The target is a VOC domain-containing protein.

Target sequence: MPGIHHLELWVRDAGAAEPAWSWLLGRLGFVLDQVWPEGRSWSCGGAYLTLTESPNLSGDTHDRRRPGLNHVAFHGGTPDDVDVLMVEATEHGWTPLYADRYPRAGGPAHYAGWLEDVDGFKVEVVASGGAR

Starting binder: MSKEEARRIFLSLFFRLVIAFKKGDKNAKEYLEAFEELFGNDYAKYFSEKQLRFFKREIKRLAR

Folding the sequences together gives this model.
Amino acid sequence: MPGIHHLELWVRDAGAAEPAWSWLLGRLGFVLDQVWPEGRSWSCGGAYLTLTESPNLSGDTHDRRRPGLNHVAFHGGTPDDVDVLMVEATEHGWTPLYADRYPRAGGPAHYAGWLEDVDGFKVEVVASGGAR
Amino acid sequence: MSKEEARRIFLSLFFRLVIAFKKGDKNAKEYLEAFEELFGNDYAKYFSEKQLRFFKREIKRLAR
């Protein structure tokens, strides 16, 4: 089966990062299905996302302006689903980005919200079609 | 003004307030005043009372 098998994100403290990611991924249909002292993993539709305290980590936070991962985008449901998620994210460890252009920061045909966590990871939640 | 446009204006302002408070933006107070004015105007009719209470609670939490 083609597709992304998994994504692994390295963090300094998986326990500290987990509440924000567990809330977000749970709202997006992921299920927390692995927990160990140095990591967590959530699965959805045959792919999974892992947070890991790698012993090979060379810094404390992610710099998405260096070559590498800029952001991860998730399917967010309808535009209304995205709006609700974006509002609620503000109390769950996520900071909105590009608020002045919400929800069209990605272009006029693109309905999405953008969030940043305390570790510097950027995520995008993208609406499928539906009401405008 | 359409429902979508009104919701967009309101949500854009709400997110700007969140960012301003989290980043220590010098204009955060001005954004808060604008946000509170929207609650006193027609924009509030596009949201449920539960949603409006959430917006107010979140802004107070961030302003502490």
């Amino acid at each position: 089966m083609p597709g992304i098998h998994h994504l692994e994100l390295w963090v300094r403290d998986a326990g500290a990062a987990e509440p924000a990611w567990s809330w977000l991924l749970g709202r997006l249909g992921f299920v927390l299905d692995q927990v160990w002292p140095e990591g967590r993993s959530w699965s959805c539709g045959g792919a999974y996302l892992t947070l890991t305290e790698s012993p090979n980590l060379s810094g404390d936070t992610h710099d998405r302006r260096r070559p590498g991962l800029n952001h991860v985008a998730f399917h967010g449901g309808t535009p209304d689903d995205v709006d609700v998620l974006m509002v609620e994210a503000t109390e769950h460890g996520w900071t909105p980005l590009y608020a002045d252009r919400y929800p069209r920061a990605g272009g006029p045909a693109h309905y999405a919200g953008w969030l940043e966590d305390v570790d510097g990871f950027k995520v995008e939640v993208v609406a499928s079609g539906g009401a405008r | 003004m359409s429902k979508e446009e009104a919701r967009r204006i309101f949500l854009s302002l709400f997110f700007r307030l969140v960012i301003a408070f989290k980043k220590g933006d010098k204009n955060a107070k001005e954004y808060l005043e604008a946000f509170e004015e929207l609650f006193g105007n027609d924009y509030a009719k596009y949201f449920s009372e539960k949603q409006l209470r959430f917006f107010k609670r979140e802004i107070k939490r961030l302003a502490r």

All structures and binding outcomes here are computed; none has been measured.

Step 1. The binder's E58 hydrogen-bonds to the target's T90 and lies against E91. After E58→A, is the binder predicted to bind more or less avidly?

Result: More avidly, it seems. A58 makes a backbone hydrogen bond to E91, and removing a negative charge beside that glutamate probably relieves repulsion. This becomes the reference, the best design so far, on which further mutations build.

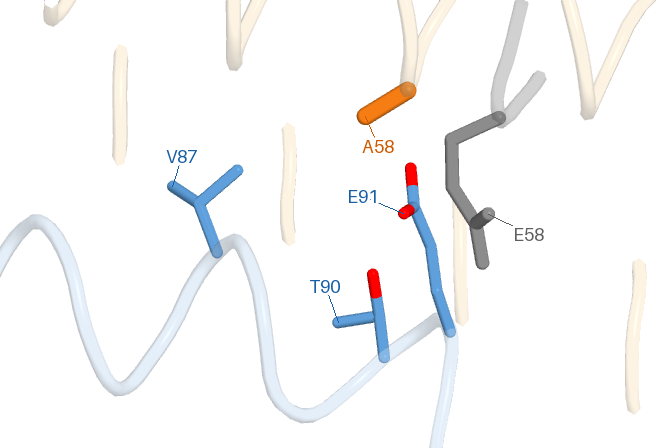
E58→A near the target's V87, T90 and E91, with the old side chain gray, the new one orange and target residues blue. The close-ups each come from a single predicted structure, whose polar contacts are dashed; a bond that most other predictions lack is treated as absent in the text.

Step 2. The binder's F15 nestles among the target's M86, V87, P96, A99 and Y102, while R61 forms a salt bridge with E91. Does F15→Y + R61→Q favour or disfavour predicted binding?

Result: It strongly disfavours it, and no reliable bound structure emerges. A hydroxyl may fit poorly in this largely nonpolar pocket, and glutamine cannot form a salt bridge, but the effects cannot be separated.

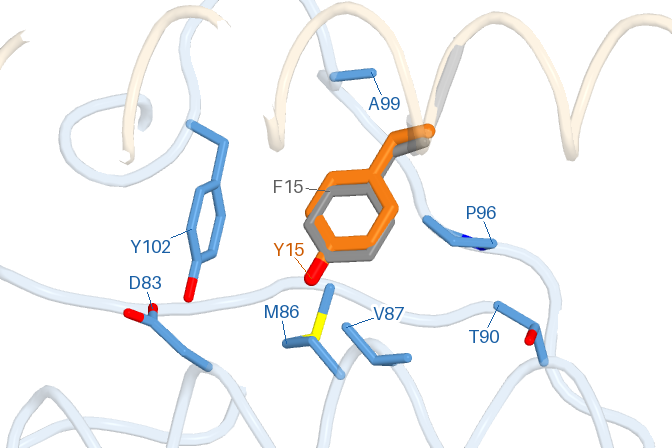
F15→Y among the target's M86, V87, P96, A99 and Y102.

Step 3. The binder's L11 touches the target's D83 and Y102, S12 hydrogen-bonds to the A99 backbone, F14 touches V87, and R57 pairs with E91. Should I prioritize L11→D + S12→G + F14→Y + R57→Q?

Result: No; predicted binding falls sharply, and the model cannot place the binder with confidence. Aspartate near D83, a helix-loosening glycine and a forfeited salt bridge are all plausible causes.

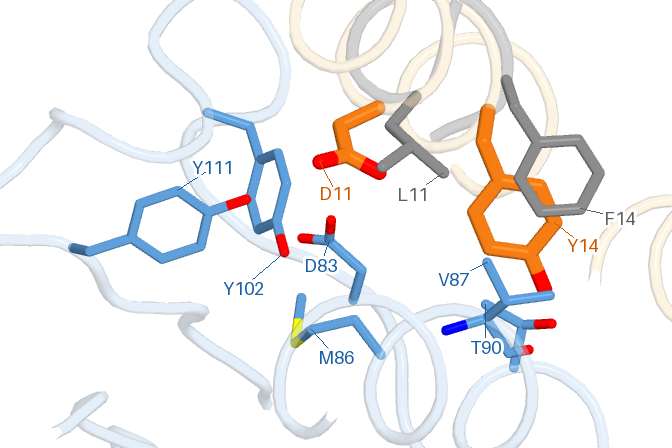
L11→D and F14→Y, overlaid on the reference pose, near the target's D83, V87 and Y102.

Step 4. The binder's R16 rests against the target's A99 and D100, and Q51 against V84. Is predicted binding lower or higher after R16→K + Q51→R?

Result: Much higher, making this the reference. K16 stays against D100, while R51 keeps V84 and adds a salt bridge to D80. That charge pairing is an appealing explanation, though neither mutation is tested alone.

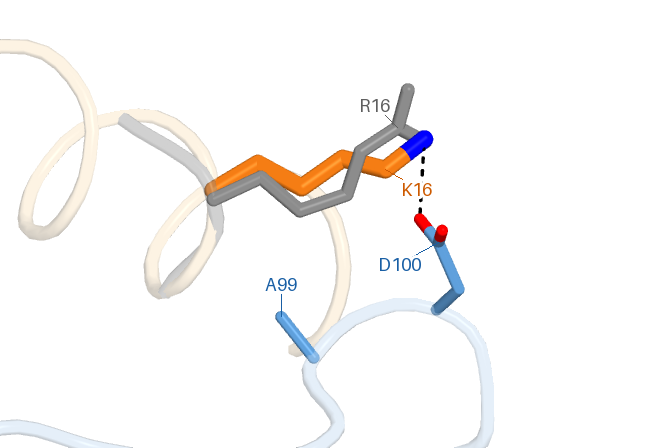
R16→K beside the target's A99 and D100.

Step 5. The binder's F54 covers the target's V84, V87 and E88. What verdict would you give F54→A?

Result: Unfavourable; predicted binding goes down. A54 reaches only V87, and the binder's R7 loses its salt bridges to D80 and D83. New contacts from the binder's S48, K50 and R51 apparently fail to compensate in this setting.

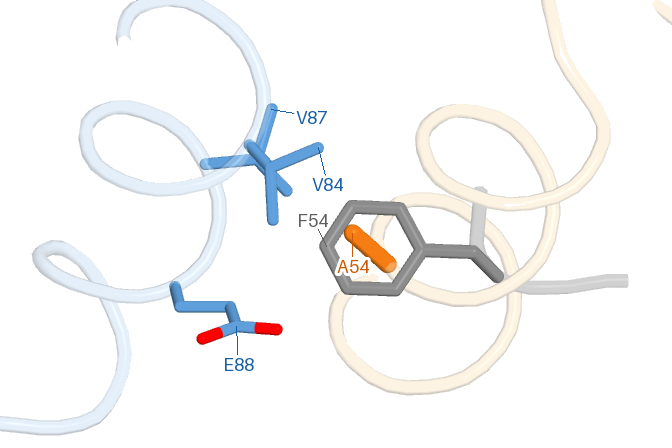
F54→A facing the target's V84, V87 and E88.

Step 6. The reference still has F54 over the target's V84, V87 and E88, with S12 bonded to the A99 backbone, I19 against P96 and R61 paired with E91. After S12→E + I19→K + F54→A + R61→K, is modelled binding more or less avid?

Result: Far less avid, with no dependable bound arrangement. F54→A is already costly alone on this reference. Lysine in place of a nonpolar contact, or glutamate near the target's D100, may add to the cost.

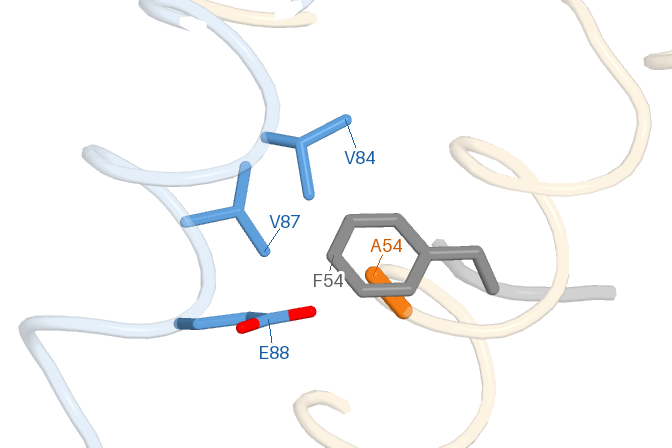
F54→A beside the target's V84, V87 and E88.

Step 7. The binder's I19 touches the target's P96, R51 pairs with D80, and R61 pairs with E91; A34 has no lasting target contact. Comment on whether I19→K + A34→I + R51→Q + R61→K favours predicted binding.

Result: It heavily disfavours it. K19 leaves P96, as does the binder's V18, and Q51 trades the D80 salt bridge for a hydrogen bond. K61 still pairs with E91 and I34 stays off the target, so positions 19 and 51 are the likelier causes.

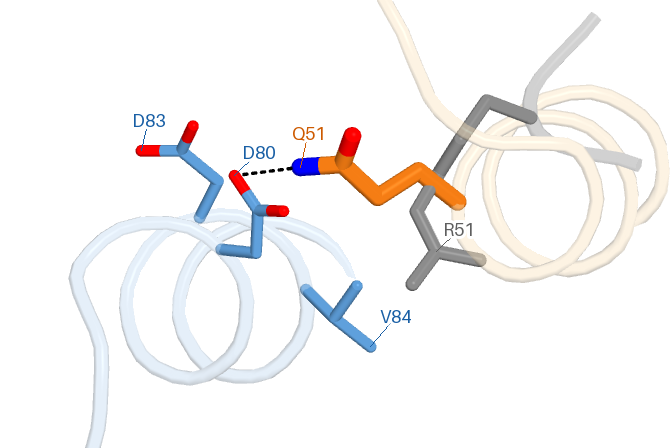
R51→Q near the target's D80, D83 and V84.

Step 8. Neither A44 nor R64 of the binder keeps contact with the target. Should I prioritize A44→K + R64→Q?

Result: No particular reason; predicted binding is about the same. The new side chains also stay clear of the target, which probably explains why. The reference stands.

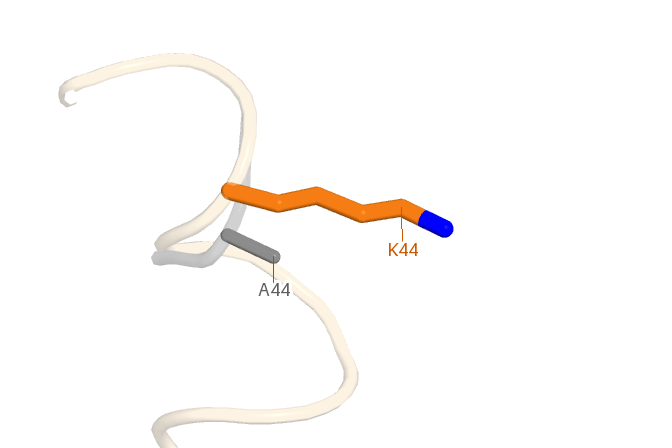
A44→K, with no target residue near enough to draw.

Step 9. The binder's R8 touches the target's P103, S12 bonds to the A99 backbone, and F54 covers V84, V87 and E88; E37 makes no steady contact. Is predicted binding lower or higher after R8→A + S12→Q + E37→S + F54→A?

Result: Higher, and the whole set enters the reference. Q12 lies along A99, D100 and Y102 and hydrogen-bonds to the Y102 backbone. A8 only grazes the target, A54 touches V87 and E88, and the binder's K50 gains a salt bridge to D81. Since F54→A alone is unfavourable, its companions apparently offset it, perhaps through glutamine's longer reach.

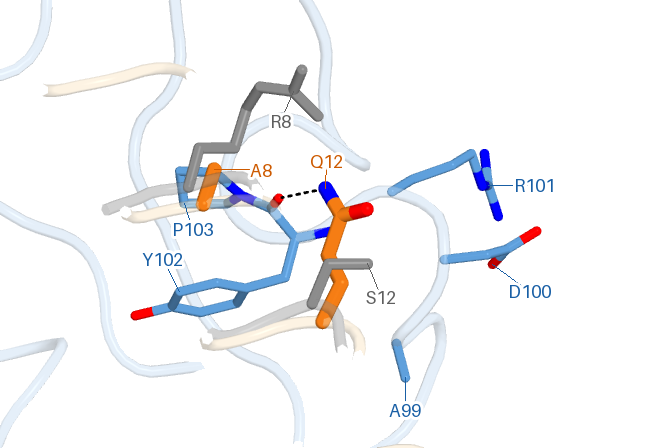
S12→Q and R8→A beside the target's A99, D100, Y102 and P103.

Step 10. The binder's F15 sits among the target's M86, V87, T90, P96 and Y102. I19 touches P96, R51 pairs with D80 and D83, and A58's backbone bonds to E91. What is your verdict on F15→E + I19→V + R51→E + A58→L?

Result: Very unfavourable; predicted binding drops steeply. E15 loses M86, V87 and T90, E51 loses its salt bridges, and V19 and L58 merely brush the target. Putting acids in a nonpolar pocket and near aspartates probably contributes.

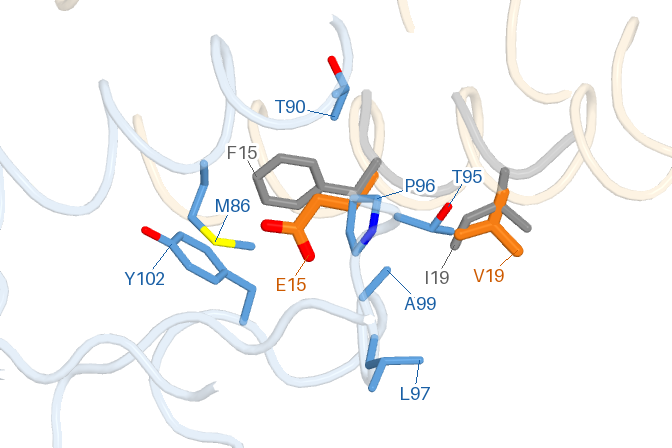
F15→E and I19→V near the target's M86, T90, P96 and Y102.

Step 11. In the reference, F15 still spans the pocket from the target's M86 to Y102, and A58 bonds to E91. After F15→Q + A58→V, is the binder expected to bind more or less avidly?

Result: Far less avidly, it seems. Q15 also loses M86, V87 and T90, suggesting that even an uncharged polar side chain cannot replace the ring. V58 touches E91 without the backbone bond and may share the blame.

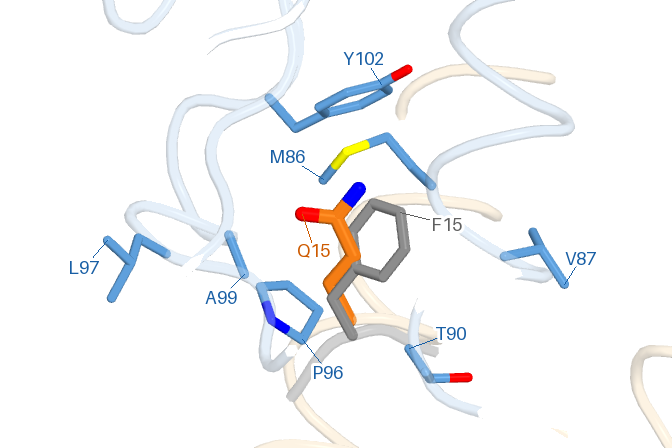
F15→Q among the target's M86, V87, T90, P96 and Y102.

Step 12. The binder's R51 pairs with the target's D80 and D83, while F55 just grazes V87. Does R51→T + F55→V favour or disfavour predicted binding?

Result: It does neither, so the reference stays. T51 hydrogen-bonds to D80 and touches V84, and V55 settles against V87. These contacts may offset the lost salt bridges; arginine at 51 is apparently not essential here.

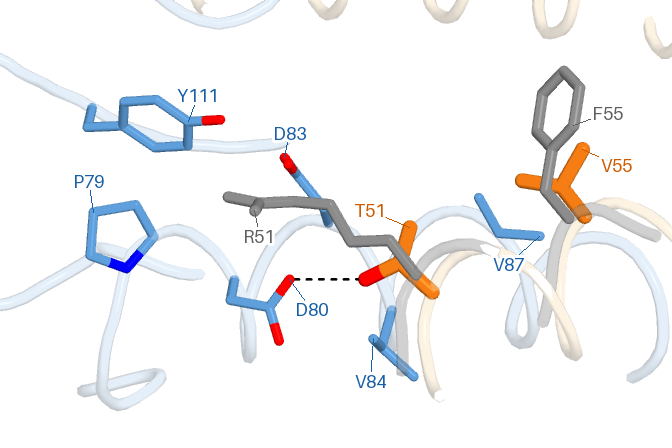
R51→T and F55→V near the target's D80, D83, V84 and V87.

Step 13. The binder's R51 pairs with the target's D80 and D83, and A54 touches V87 and E88. Should I prioritize R51→K + A54→E?

Result: No, deprioritize it; predicted binding falls a long way. K51 keeps only the D80 pairing, and E54 brings a negative charge close to E88. Because step 12 tolerates losing R51, repulsion at 54 is the stronger suspect.

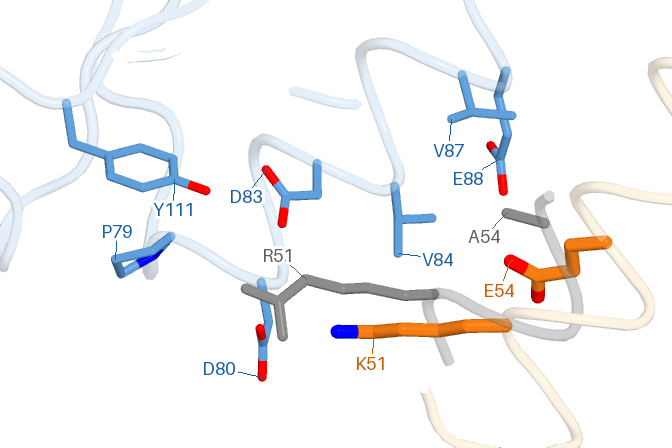
R51→K and A54→E facing the target's D80, D83, V87 and E88.

Step 14. The binder's K50 pairs with the target's D81 and touches V84; R61 now simply rests against E91. Is predicted binding lower or higher after K50→R + R61→K?

Result: Higher, and this becomes the reference. R50 bridges to both D80 and D81, despite approaching the target's positive R27, and K61 forms a salt bridge with E91. Better charge pairing at either site, or both, could explain the gain.

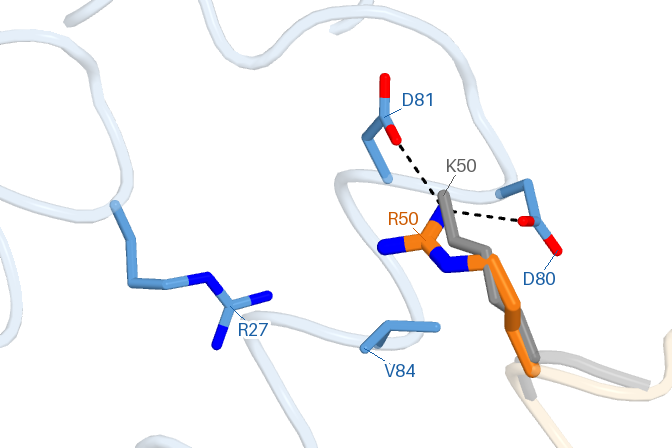
K50→R near the target's R27, D80, D81 and V84.

Step 15. The binder's I19 lies against the target's P96. What verdict would you give I19→N?

Result: Unfavourable; predicted binding goes down. N19 hydrogen-bonds to the P96 backbone, but a polar bond competing with water seems a poor exchange for nonpolar contact with proline.

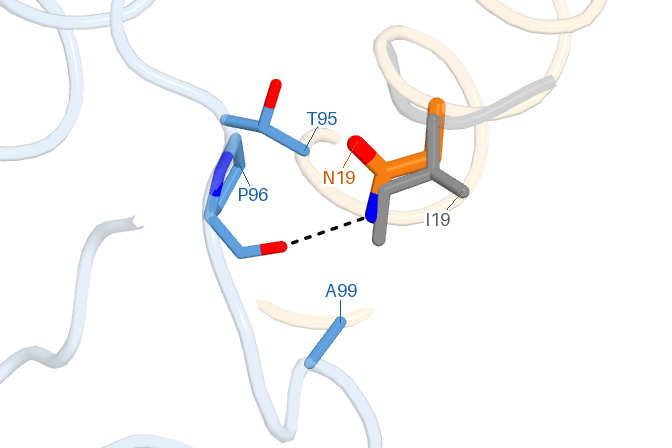
I19→N beside the target's T95, P96 and A99.

Step 16. The binder's A58 lightly brushes the target's V87 and E91, and K61 pairs with E91. After A58→L + K61→R, is modelled binding more or less avid?

Result: Much less avid. L58 presses against V87 and E91, while E91 loses its salt bridges to the binder's positions 57 and 61. Earlier references carry R61 well, so leucine's bulk may be disturbing these pairings, though it is not tested alone.

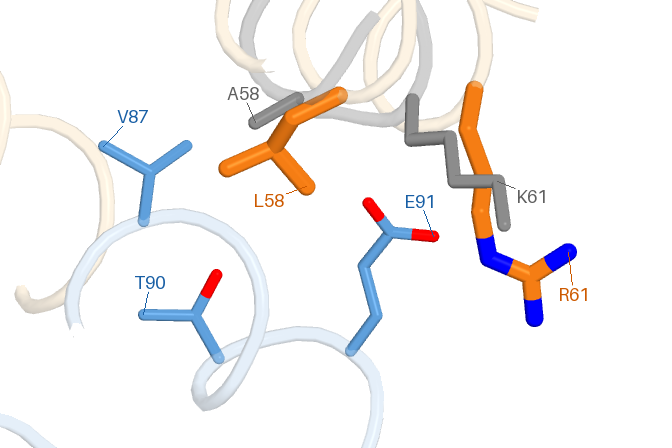
A58→L and K61→R near the target's V87, T90 and E91.

Step 17. The binder's E4 forms a salt bridge with the target's R104, and I19 touches P96. Comment on whether E4→I + I19→K favours predicted binding.

Result: It strongly disfavours it. I4 gives up R104 and touches A131, K19 bonds to the P96 backbone, and the binder's F15 slips off V87. Position 19 again appears to prefer a nonpolar residue, but the lost salt bridge may matter too.

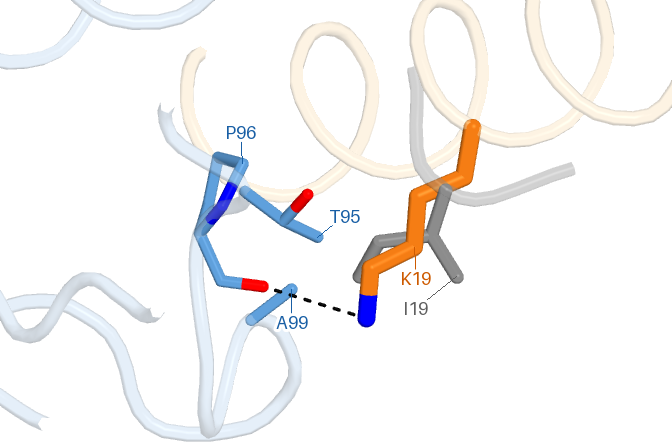
I19→K beside the target's T95, P96 and A99.

Step 18. The binder's L11 touches the target's D83 and Y102. Should I prioritize L11→V?

Result: No; predicted binding falls sharply. V11 reaches only Y102, and the binder's R7, F15 and I19 lose D83, V87 and P96 respectively. Valine is shorter and less suited to helices, which may unsettle this whole face.

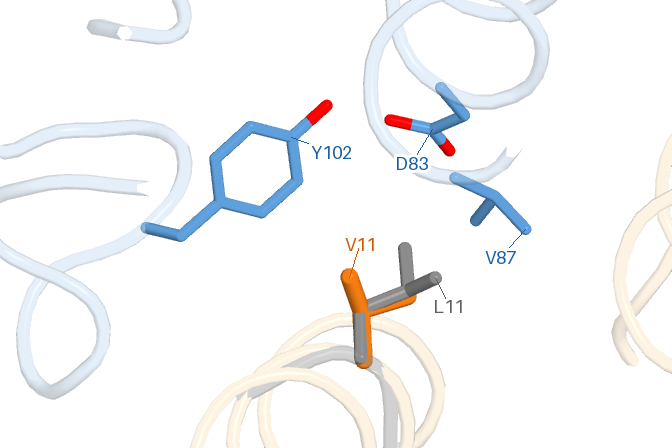
L11→V near the target's D83, V87 and Y102.

The best design is that of step 14, predicted to bind far better than the start, with a confidently modelled interface. It carries R8→A + S12→Q + R16→K + E37→S + K50→R + Q51→R + F54→A + E58→A + R61→K.

Final binder: MSKEEARAIFLQLFFKLVIAFKKGDKNAKEYLEAFESLFGNDYAKYFSERRLRAFKRAIKKLAR

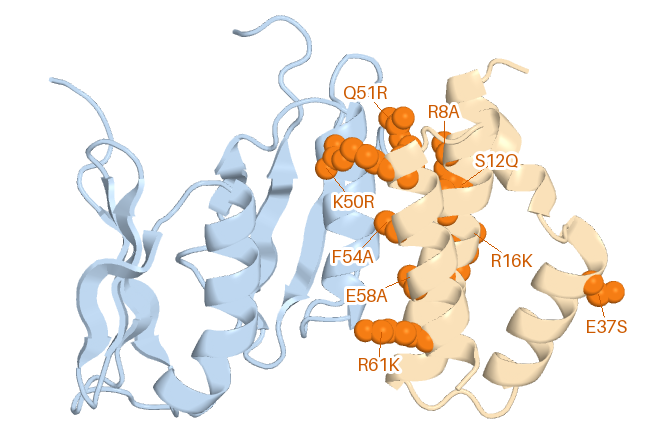
The final complex, with the target pale blue, the binder pale orange and side chains that differ from the start as orange spheres.

The predictions favour a nonpolar core on the binder's first helix: L11 against the target's D83 and Y102, F15 among M86, V87, T90, P96, A99 and Y102, and I19 on P96. Single mutations support leucine at 11 and isoleucine at 19; the evidence for F15 comes from combinations. Nearby, the binder's Q12 reaches the target's Y102 backbone and E4 pairs with R104.

Around this core, the predictions favour positive side chains facing the target's acids: R7, R50 and R51 toward D80, D81 and D83, and R57 and K61 toward E91. Binder position 51 has some latitude, 58 does best as alanine, and 54 accepts alanine when other changes accompany it. They argue against shortening L11, polar or charged residues at 15 and 19, larger side chains at 58, and acidic residues facing the target's D80, D83, E88 or E91.